The target is Antirepressor protein C-terminal domain-containing protein.

Target sequence: MTTMARILQRPELPAHLTELAGDYPVSEAARLLSLDPAINIGRDQLFEAMADEDWITRGRDQRWHAYPESVTLGYLALRPGGEYETPYGVTKERPQIIHLTAAGIGEMHYRLGGSQQLALT

Starting minibinder: DFDLREAEEFASIRREILARADGLDLSREDYEIVKLARVLLMVLKGDAKRALRLGGRISPEEREALREQYEITRELAAKAVAIVERAEQ

Backbone model:
Amino acid sequence: MTTMARILQRPELPAHLTELAGDYPVSEAARLLSLDPAINIGRDQLFEAMADEDWITRGRDQRWHAYPESVTLGYLALRPGGEYETPYGVTKERPQIIHLTAAGIGEMHYRLGGSQQLALT
Amino acid sequence: DFDLREAEEFASIRREILARADGLDLSREDYEIVKLARVLLMVLKGDAKRALRLGGRISPEEREALREQYEITRELAAKAVAIVERAEQ
Repeated sequence: MTTMARILQRPELPAHLTELAGDYPVSEAARLLSLDPAINIGRDQLFEAMADEDWITRGRDQRWHAYPESVTLGYLALRPGGEYETPYGVTKERPQIIHLTAAGIGEMHYRLGGSQQLALT
Repeated sequence: DFDLREAEEFASIRREILARADGLDLSREDYEIVKLARVLLMVLKGDAKRALRLGGRISPEEREALREQYEITRELAAKAVAIVERAEQ
């Protein structure tokens, strides 16, 4: 077992989190986390929790930016904001959007003191 | 017995030091060490903060695991800090 794998070992997640796949907007991640009765967190509170964990930081542009480590660990994904065309035919790009991966939701559940799935014999 | 606040402070200080690597021209090998250390420090800080949030009420097994994590992270962080400080001279 590698040193990183030993350090990242986590208790078993509740069933509703073990079936997640892909990545989710922060508001949806907050809703999924709040399915655990030990956790009551909204979208804005989840942004602040991620900032407190040093996953994201507030830039001078007043937008949230992900630290590279959080993307490297696979907790966050950066989604393109999309392109749009102005009435004058100019293509513009919206800012990137921070999403939480299934792994990021699981990690935040652990860090927020979420309920552990009981082992069954 | 180790101090949870000490572990959190250690991680915060070392993360700040290692962030300076972004402005340095490091070898690939050195940069990989710094990257790994930054990741371990983020995880250590989060785990220490969680334990403090629980009022330090963690099982003896969890406390021992966190202590081992701290020692491993401290060793790698020391290597990474040395890399950054040498490159800044």

Every structure and binding change here is a model's prediction, not a measurement.

Problem: What do G46N and E68D do to the starting binder?

Solution: Computed binding goes down sharply. The binder's Gly46, in helix 2, grazes target Glu53 and Arg111, while its Glu68, in helix 3, forms a salt bridge with target Arg6. Asparagine may crowd the first site and aspartate may fall short at the second, but the candidate has no reliable pose to check.

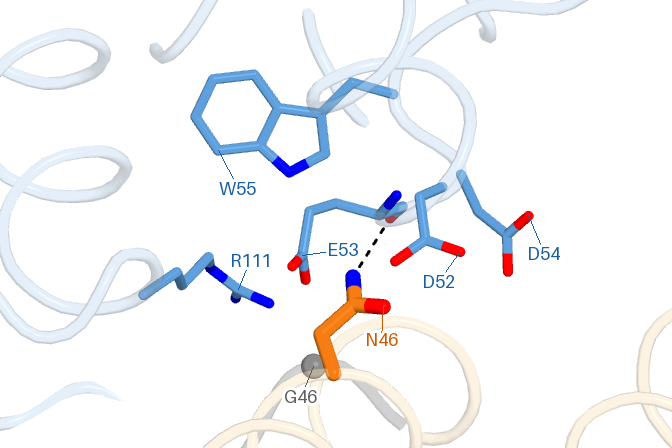
G46N near target Glu53 and Arg111, with the old residue in gray, the new in orange and the target's in blue. Throughout, dashed lines are the polar contacts of just the one model drawn; the discussion ignores those that don't recur across predictions.

Problem: How does the starting binder respond to R15V, R38F and M42I?

Solution: The trio is predicted to stabilize the complex greatly. In binder helix 1, Val15 keeps arginine's contact with target Asp54 but loses the salt bridge. In helix 2, Phe38 gives up a salt bridge to target Glu69 and lies against both Glu69 and Tyr67. Position 42 trades target Trp55 and Glu69 for Asp54 and Leu73, adding a backbone hydrogen bond to Arg111.

Snug nonpolar packing may be worth more here than flexible charge pairs, though no single mutation can claim the gain. All three carry forward in the best design so far.

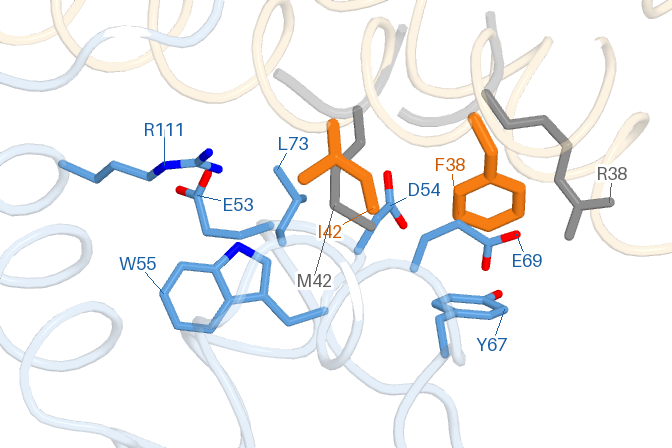
M42I and R38F among target Asp54, Tyr67, Glu69 and Leu73.

Problem: What comes of adding V39Q, Q69V and R74K?

Solution: Computed binding stays about level, so none is kept. The binder's Gln39 adds target Thr72 to valine's contacts with Glu69 and Leu73. In binder helix 3, position 69 still touches target Ile7, and position 74 still has no steady partner. The pose shifts and binder Ile72 leaves target Ile7, so gains and losses may cancel.

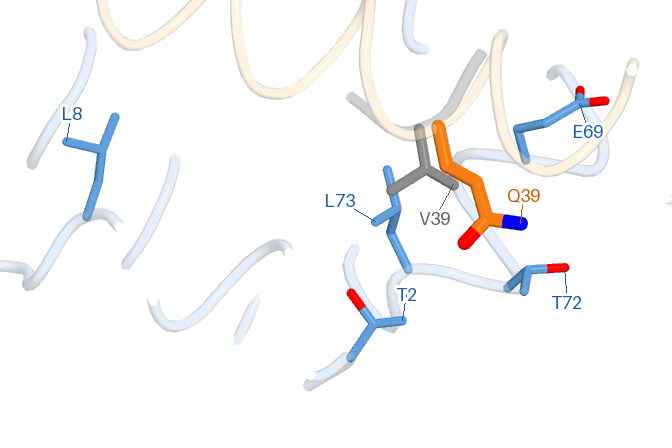
V39Q beside target Glu69, Thr72 and Leu73.

Problem: How do F38R and I42F compare with the best design so far?

Solution: This candidate underperforms badly in silico. Binder Arg38 restores the salt bridge to target Glu69 but abandons Tyr67. Binder Phe42 spreads onto target Trp55, Glu69 and Ser70 while losing the backbone hydrogen bond to Arg111. Binder Val15 also leaves target Asp54, suggesting that the broader contact comes at its neighbors' expense.

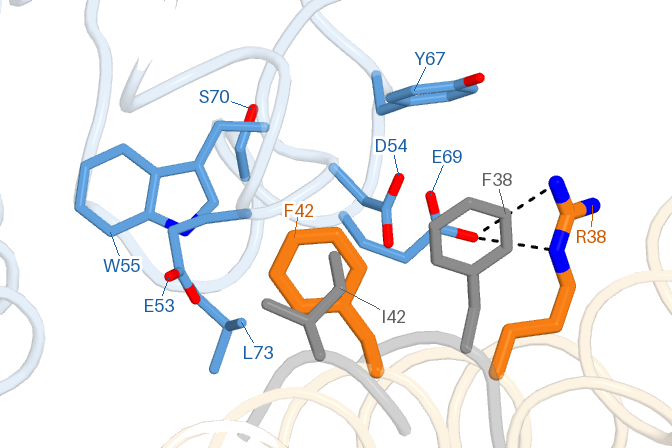
I42F and F38R with target Trp55, Tyr67, Glu69 and Ser70.

Problem: What happens with K35I, F38H and K45R?

Solution: They are predicted to destabilize the complex severely, and no dependable pose emerges. In the best design so far, Lys35 skims target Glu69, Phe38 rests on target Tyr67, and Lys45 bonds to the target's Asp52 backbone and Asp54 side chain. Arginine retains the charge, but its broad tip may not fit that arrangement.

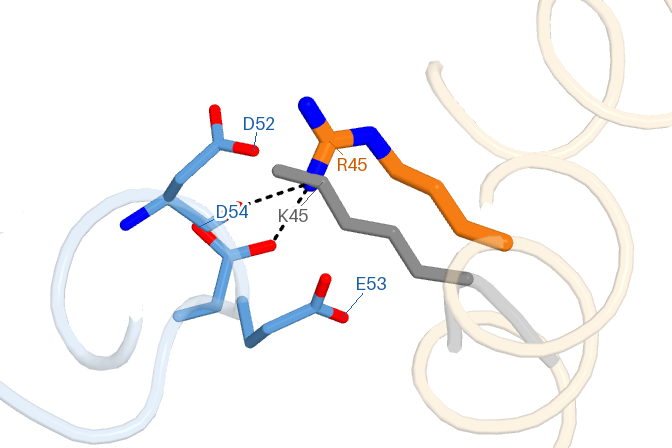
K45R next to target Asp52, Glu53 and Asp54.

Problem: Where do F38N and E62F take the design?

Solution: Computed binding drops steeply. Binder Asn38 touches target Glu69 but no longer Tyr67. In helix 3, Phe62 finds target Leu8, where glutamate has no lasting contact, yet the binder loses packing elsewhere on target Met4, Ile7 and Asp54. The new hydrophobic contact apparently cannot cover these losses.

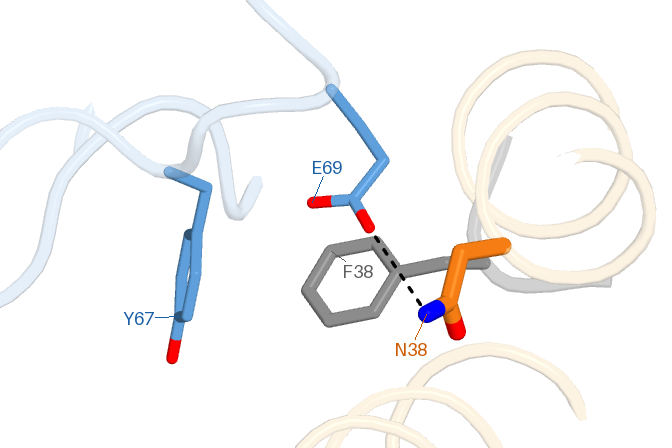
F38N beside target Tyr67 and Glu69.

Problem: What is the effect of F38W, K45H and R50E?

Solution: The candidate falls far behind in silico, with its placement uncertain. Tryptophan enlarges the ring facing target Tyr67, mostly neutral histidine is unlikely to keep lysine's salt bridge to target Asp54, and glutamate reverses the charge beside target Tyr110. Any of these could contribute.

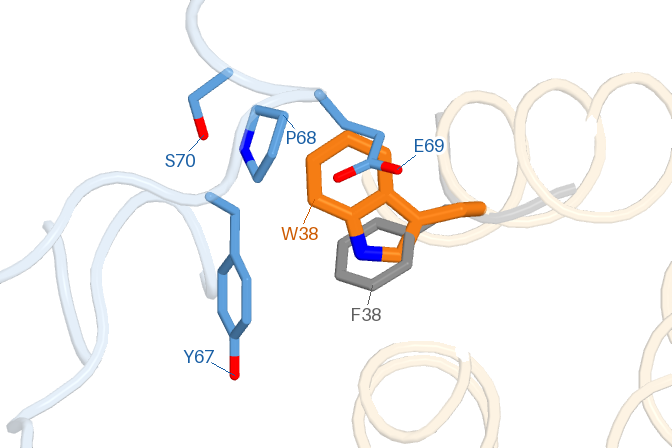
F38W laid onto the earlier design's pose, near target Tyr67, Pro68 and Glu69.

Problem: How does F38H fare alongside K45N?

Solution: Computed binding goes down. Binder His38 stays against target Tyr67 and Glu69 and adds a hydrogen bond to the latter. Binder Asn45 still holds the target's Asp52 backbone, but the salt bridge to Asp54 becomes a hydrogen bond. Binder Lys49 also loses its salt bridge to target Glu53, so weaker charge pairing along this acidic stretch is a plausible cause.

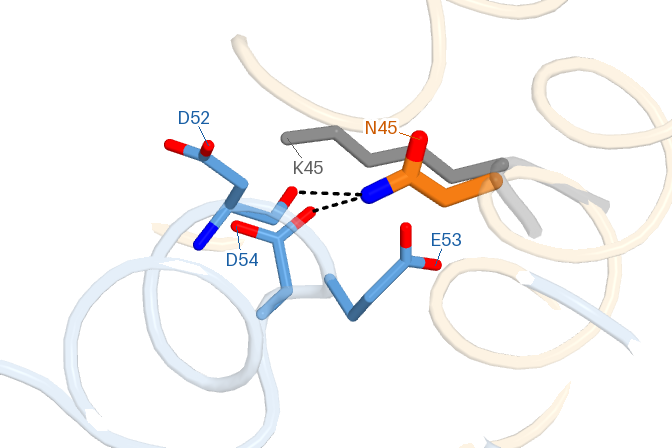
K45N facing target Asp52, Glu53 and Asp54.

Problem: What if F38R is paired with Q69L?

Solution: The pair is predicted to destabilize the complex heavily. Binder Arg38 again exchanges target Tyr67 for a salt bridge to Glu69. In binder helix 3, Leu69 loses glutamine's contact with target Ile7, and Ile72 lets go of it too. A greasier side chain evidently does not guarantee packing against a hydrophobic neighbor.

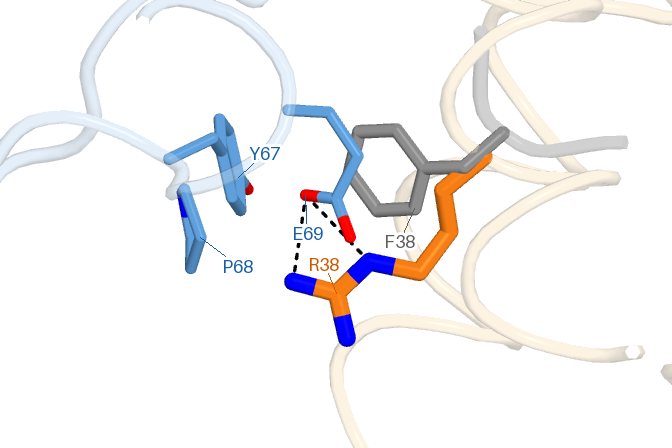
F38R near target Tyr67, Pro68 and Glu69.

Problem: What do I42F, K45R and V81I do together?

Solution: Computed binding plunges, and the model cannot settle on a pose. Binder Val81 has no steady target contact, so suspicion falls on helix 2. Larger side chains there may disturb both Ile42's fit against target Asp54 and Leu73 and Lys45's bonds to target Asp52 and Asp54.

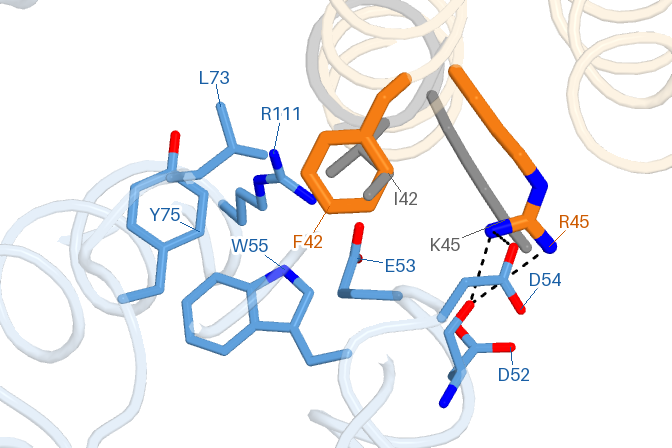
I42F and K45R among target Asp52, Asp54, Trp55 and Leu73.

Problem: How does a candidate with S12D and I42Y perform?

Solution: It underperforms by a wide margin in silico and lacks a trustworthy pose. Ser12, in binder helix 1, sits at the edge of target Asp54, so an aspartate there could be repelled. Tyrosine may also be too large for isoleucine's place by target Leu73.

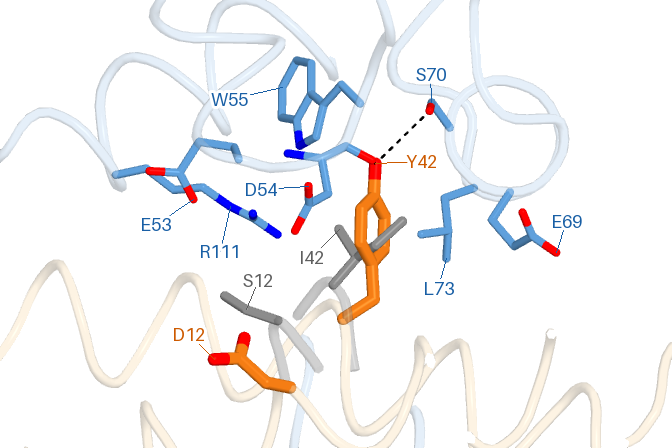
I42Y and S12D with target Asp54, Trp55 and Leu73.

Problem: What follows from F38N, V39L and R50F?

Solution: These mutations are predicted to destabilize the complex. Binder Phe50 extends from target Tyr110 to Leu8, Arg10 and Pro11, and binder Leu39 picks up target Thr72. However, binder Asn38 loses target Tyr67, the pose shifts, and hydrogen bonds from binder Ile42 to target Arg111 and binder Asp47 to target Tyr110 disappear. The added packing seems insufficient compensation.

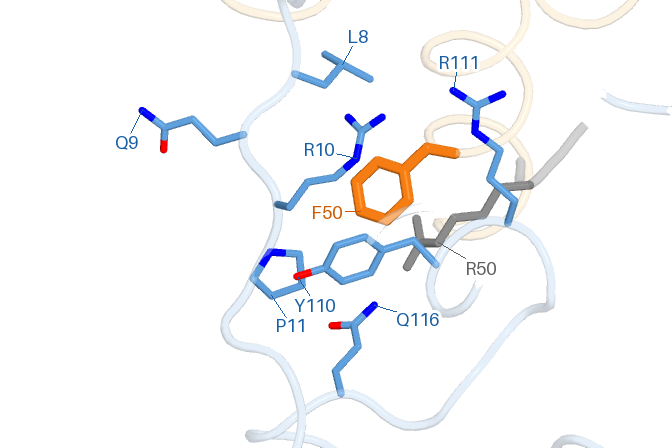
R50F near target Leu8, Arg10, Pro11 and Tyr110.

Problem: What happens when K35S accompanies V39Q?

Solution: Computed binding goes up sharply. Where binder Lys35 only brushes target Glu69, Ser35 nestles against it and forms a hydrogen bond. One helical turn along, Gln39 reaches target Thr72 as well as Glu69 and Leu73. The binder's Asp47 and Glu62 also gain contact with target Leu8, although its Ile72 leaves target Ile7.

V39Q brings no net gain with its earlier partners, which points toward serine or the pairing, but those partners could be masking a benefit. Both mutations join the best design so far.

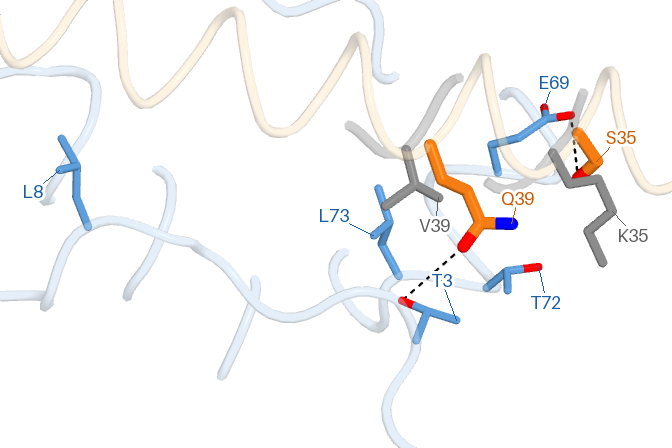
V39Q and K35S beside target Glu69, Thr72 and Leu73.

Problem: On this updated design, what do F38Q and Q39R change?

Solution: The candidate underperforms in silico. Binder Arg39 keeps glutamine's partners, target Glu69, Thr72 and Leu73, but binder Gln38 loses target Tyr67. The hydrogen bond from binder Ser35 to target Glu69 also breaks, and binder Ile42 leaves target Asp54, suggesting a looser fit along helix 2.

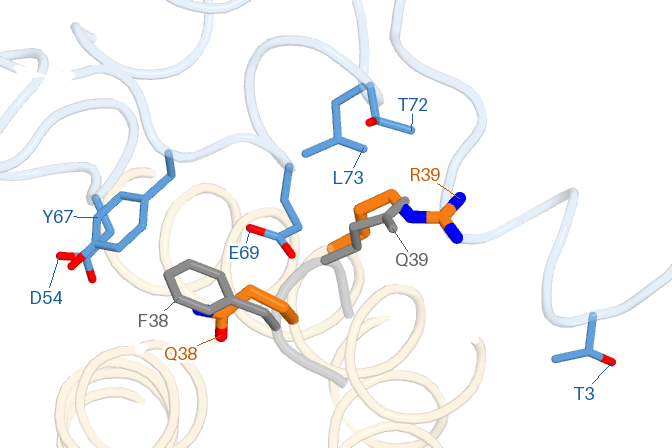
Q39R and F38Q with target Tyr67, Glu69, Thr72 and Leu73.

Problem: What about F38R with Q39E?

Solution: Computed binding falls a long way. Binder Arg38 pairs with target Glu69 but loses Tyr67, while binder Glu39 loses target Leu73. Glutamate also puts a negative charge against target Glu69, a repulsion that neutral glutamine would avoid.

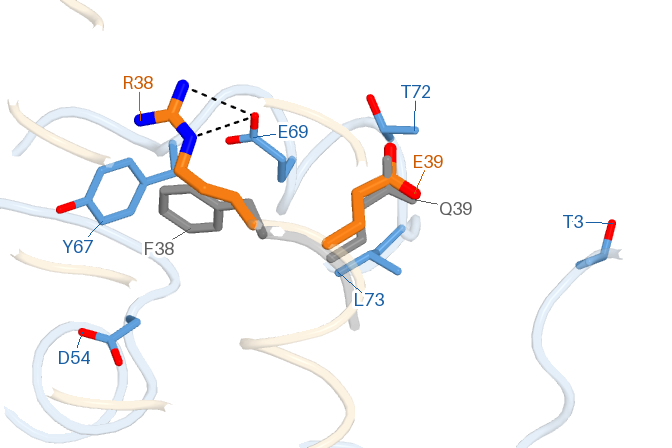
Q39E and F38R near target Tyr67, Glu69 and Leu73.

Problem: How do S12H, V15N and I42Y affect the complex?

Solution: They are predicted to destabilize it greatly. All three binder positions border target Asp54, with Val15 and Ile42 supplying compact, nonpolar surfaces. Added bulk and polarity may spoil that fit, but the modelled pose is too uncertain to say.

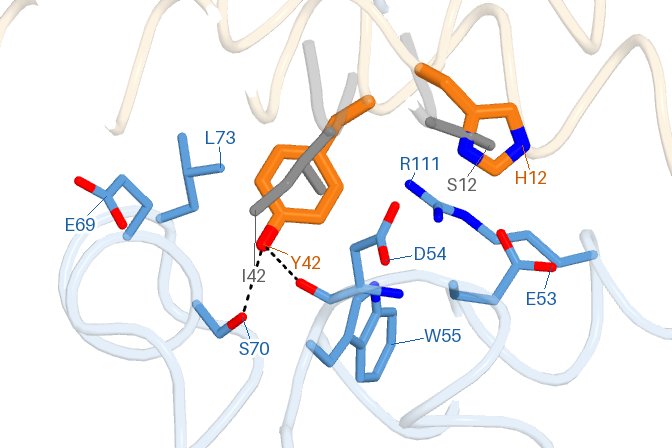
I42Y and S12H around target Asp54, Trp55 and Leu73.

Problem: What does F38R do in the company of Q39A?

Solution: This candidate trails far behind in silico. Binder Ala39 touches target Glu69 and Leu73 but falls short of Thr72, and binder Arg38 once more swaps target Tyr67 for the Glu69 salt bridge. Binder Val15 now contacts target Tyr67, yet that seems a poor substitute for an aromatic ring.

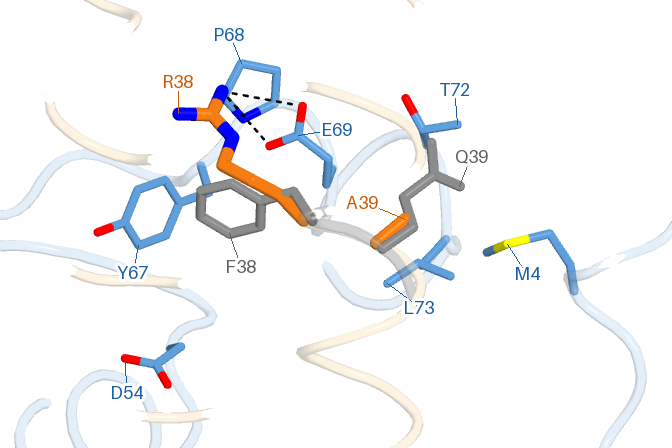
Q39A and F38R beside target Tyr67, Glu69 and Thr72.

Problem: What results from the nonpolar swaps V15L, F38M and I42F?

Solution: Computed binding goes down steeply. Binder Leu15 loses target Asp54, and binder Met38 loses target Tyr67. Binder Phe42 adds target Trp55, Glu69, Ser70 and Tyr75 but forfeits the backbone hydrogen bond to Arg111. The pose shifts, costing binder Ser35 its hydrogen bond to target Glu69. Shape appears to matter beyond hydrophobicity alone.

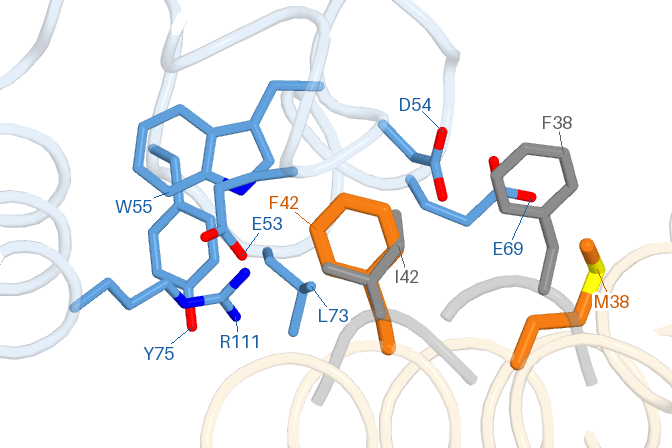
I42F and F38M among target Trp55, Glu69, Leu73 and Tyr75.

Problem: How does the design respond to S35Y, K45R and D47V?

Solution: The mutations are predicted to destabilize the complex strongly, and the binder docks differently. Its Tyr35 loses serine's hold on target Glu69, and its Arg45 pairs with target Glu53 instead of Asp52 and Asp54. Binder Val47 only skims target Gly113 and Gln116, whereas aspartate bonds to the target's Leu8 backbone and Arg10. Those polar links may help set the binder's orientation.

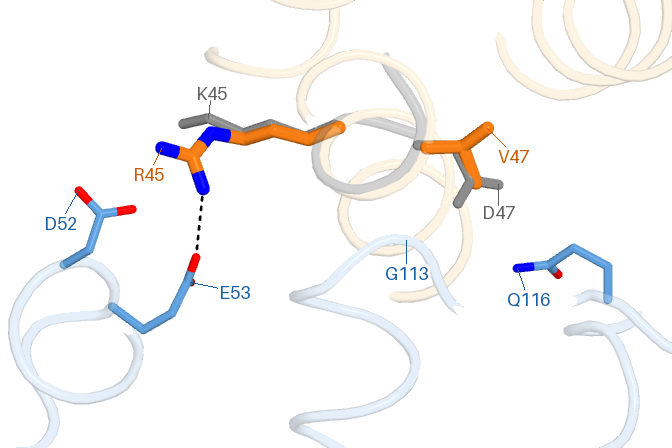
D47V and K45R near target Glu53, Gly113 and Gln116, with the old binder laid onto the new pose.

The best design overall carries R15V, K35S, R38F, V39Q and M42I. It far outperforms the start in silico, with a confidently modelled interface.

Final sequence: DFDLREAEEFASIRVEILARADGLDLSREDYEIVSLAFQLLIVLKGDAKRALRLGGRISPEEREALREQYEITRELAAKAVAIVERAEQ

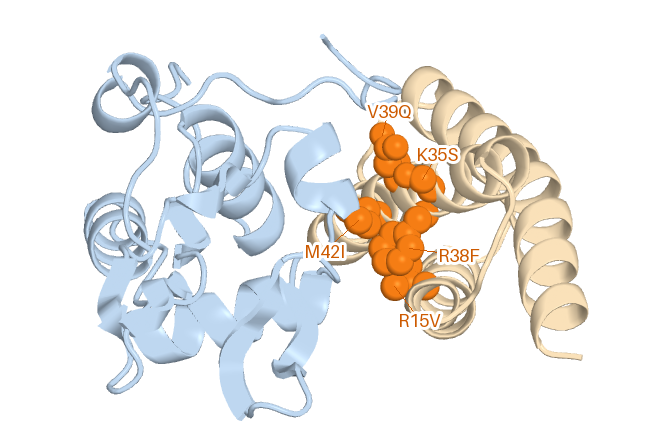
The whole final complex, with the target in pale blue, the binder in pale orange and side chains that differ from the start as orange spheres.

The predictions favor an interface carried by binder helix 2, though each preference is inferred from mutations made in groups. Phenylalanine at 38 covers target Tyr67 and Glu69, a small hydrogen-bonding serine at 35 engages that same glutamate, and neutral glutamine at 39 reaches target Thr72 and Leu73. Compact, branched side chains suit target Asp54: isoleucine at 42, supported by valine at 15 in helix 1.

Farther along, the predictions favor keeping complementary charges, with binder Lys45 and Lys49 facing target Asp54 and Glu53, and binder Asp47 facing target Arg10. The binder's Arg50 and Arg53 lie along target residues 110 to 113, while its Glu62 and Gln69 meet target Leu8 and Ile7.

The changes to avoid, by these predictions, are replacing binder Phe38 or Lys45, putting an aromatic ring at 42, and possibly enlarging Gly46 or placing acids beside the target's acidic residues. A new salt bridge or a broader contact is not expected to pay if it unseats the surrounding packing.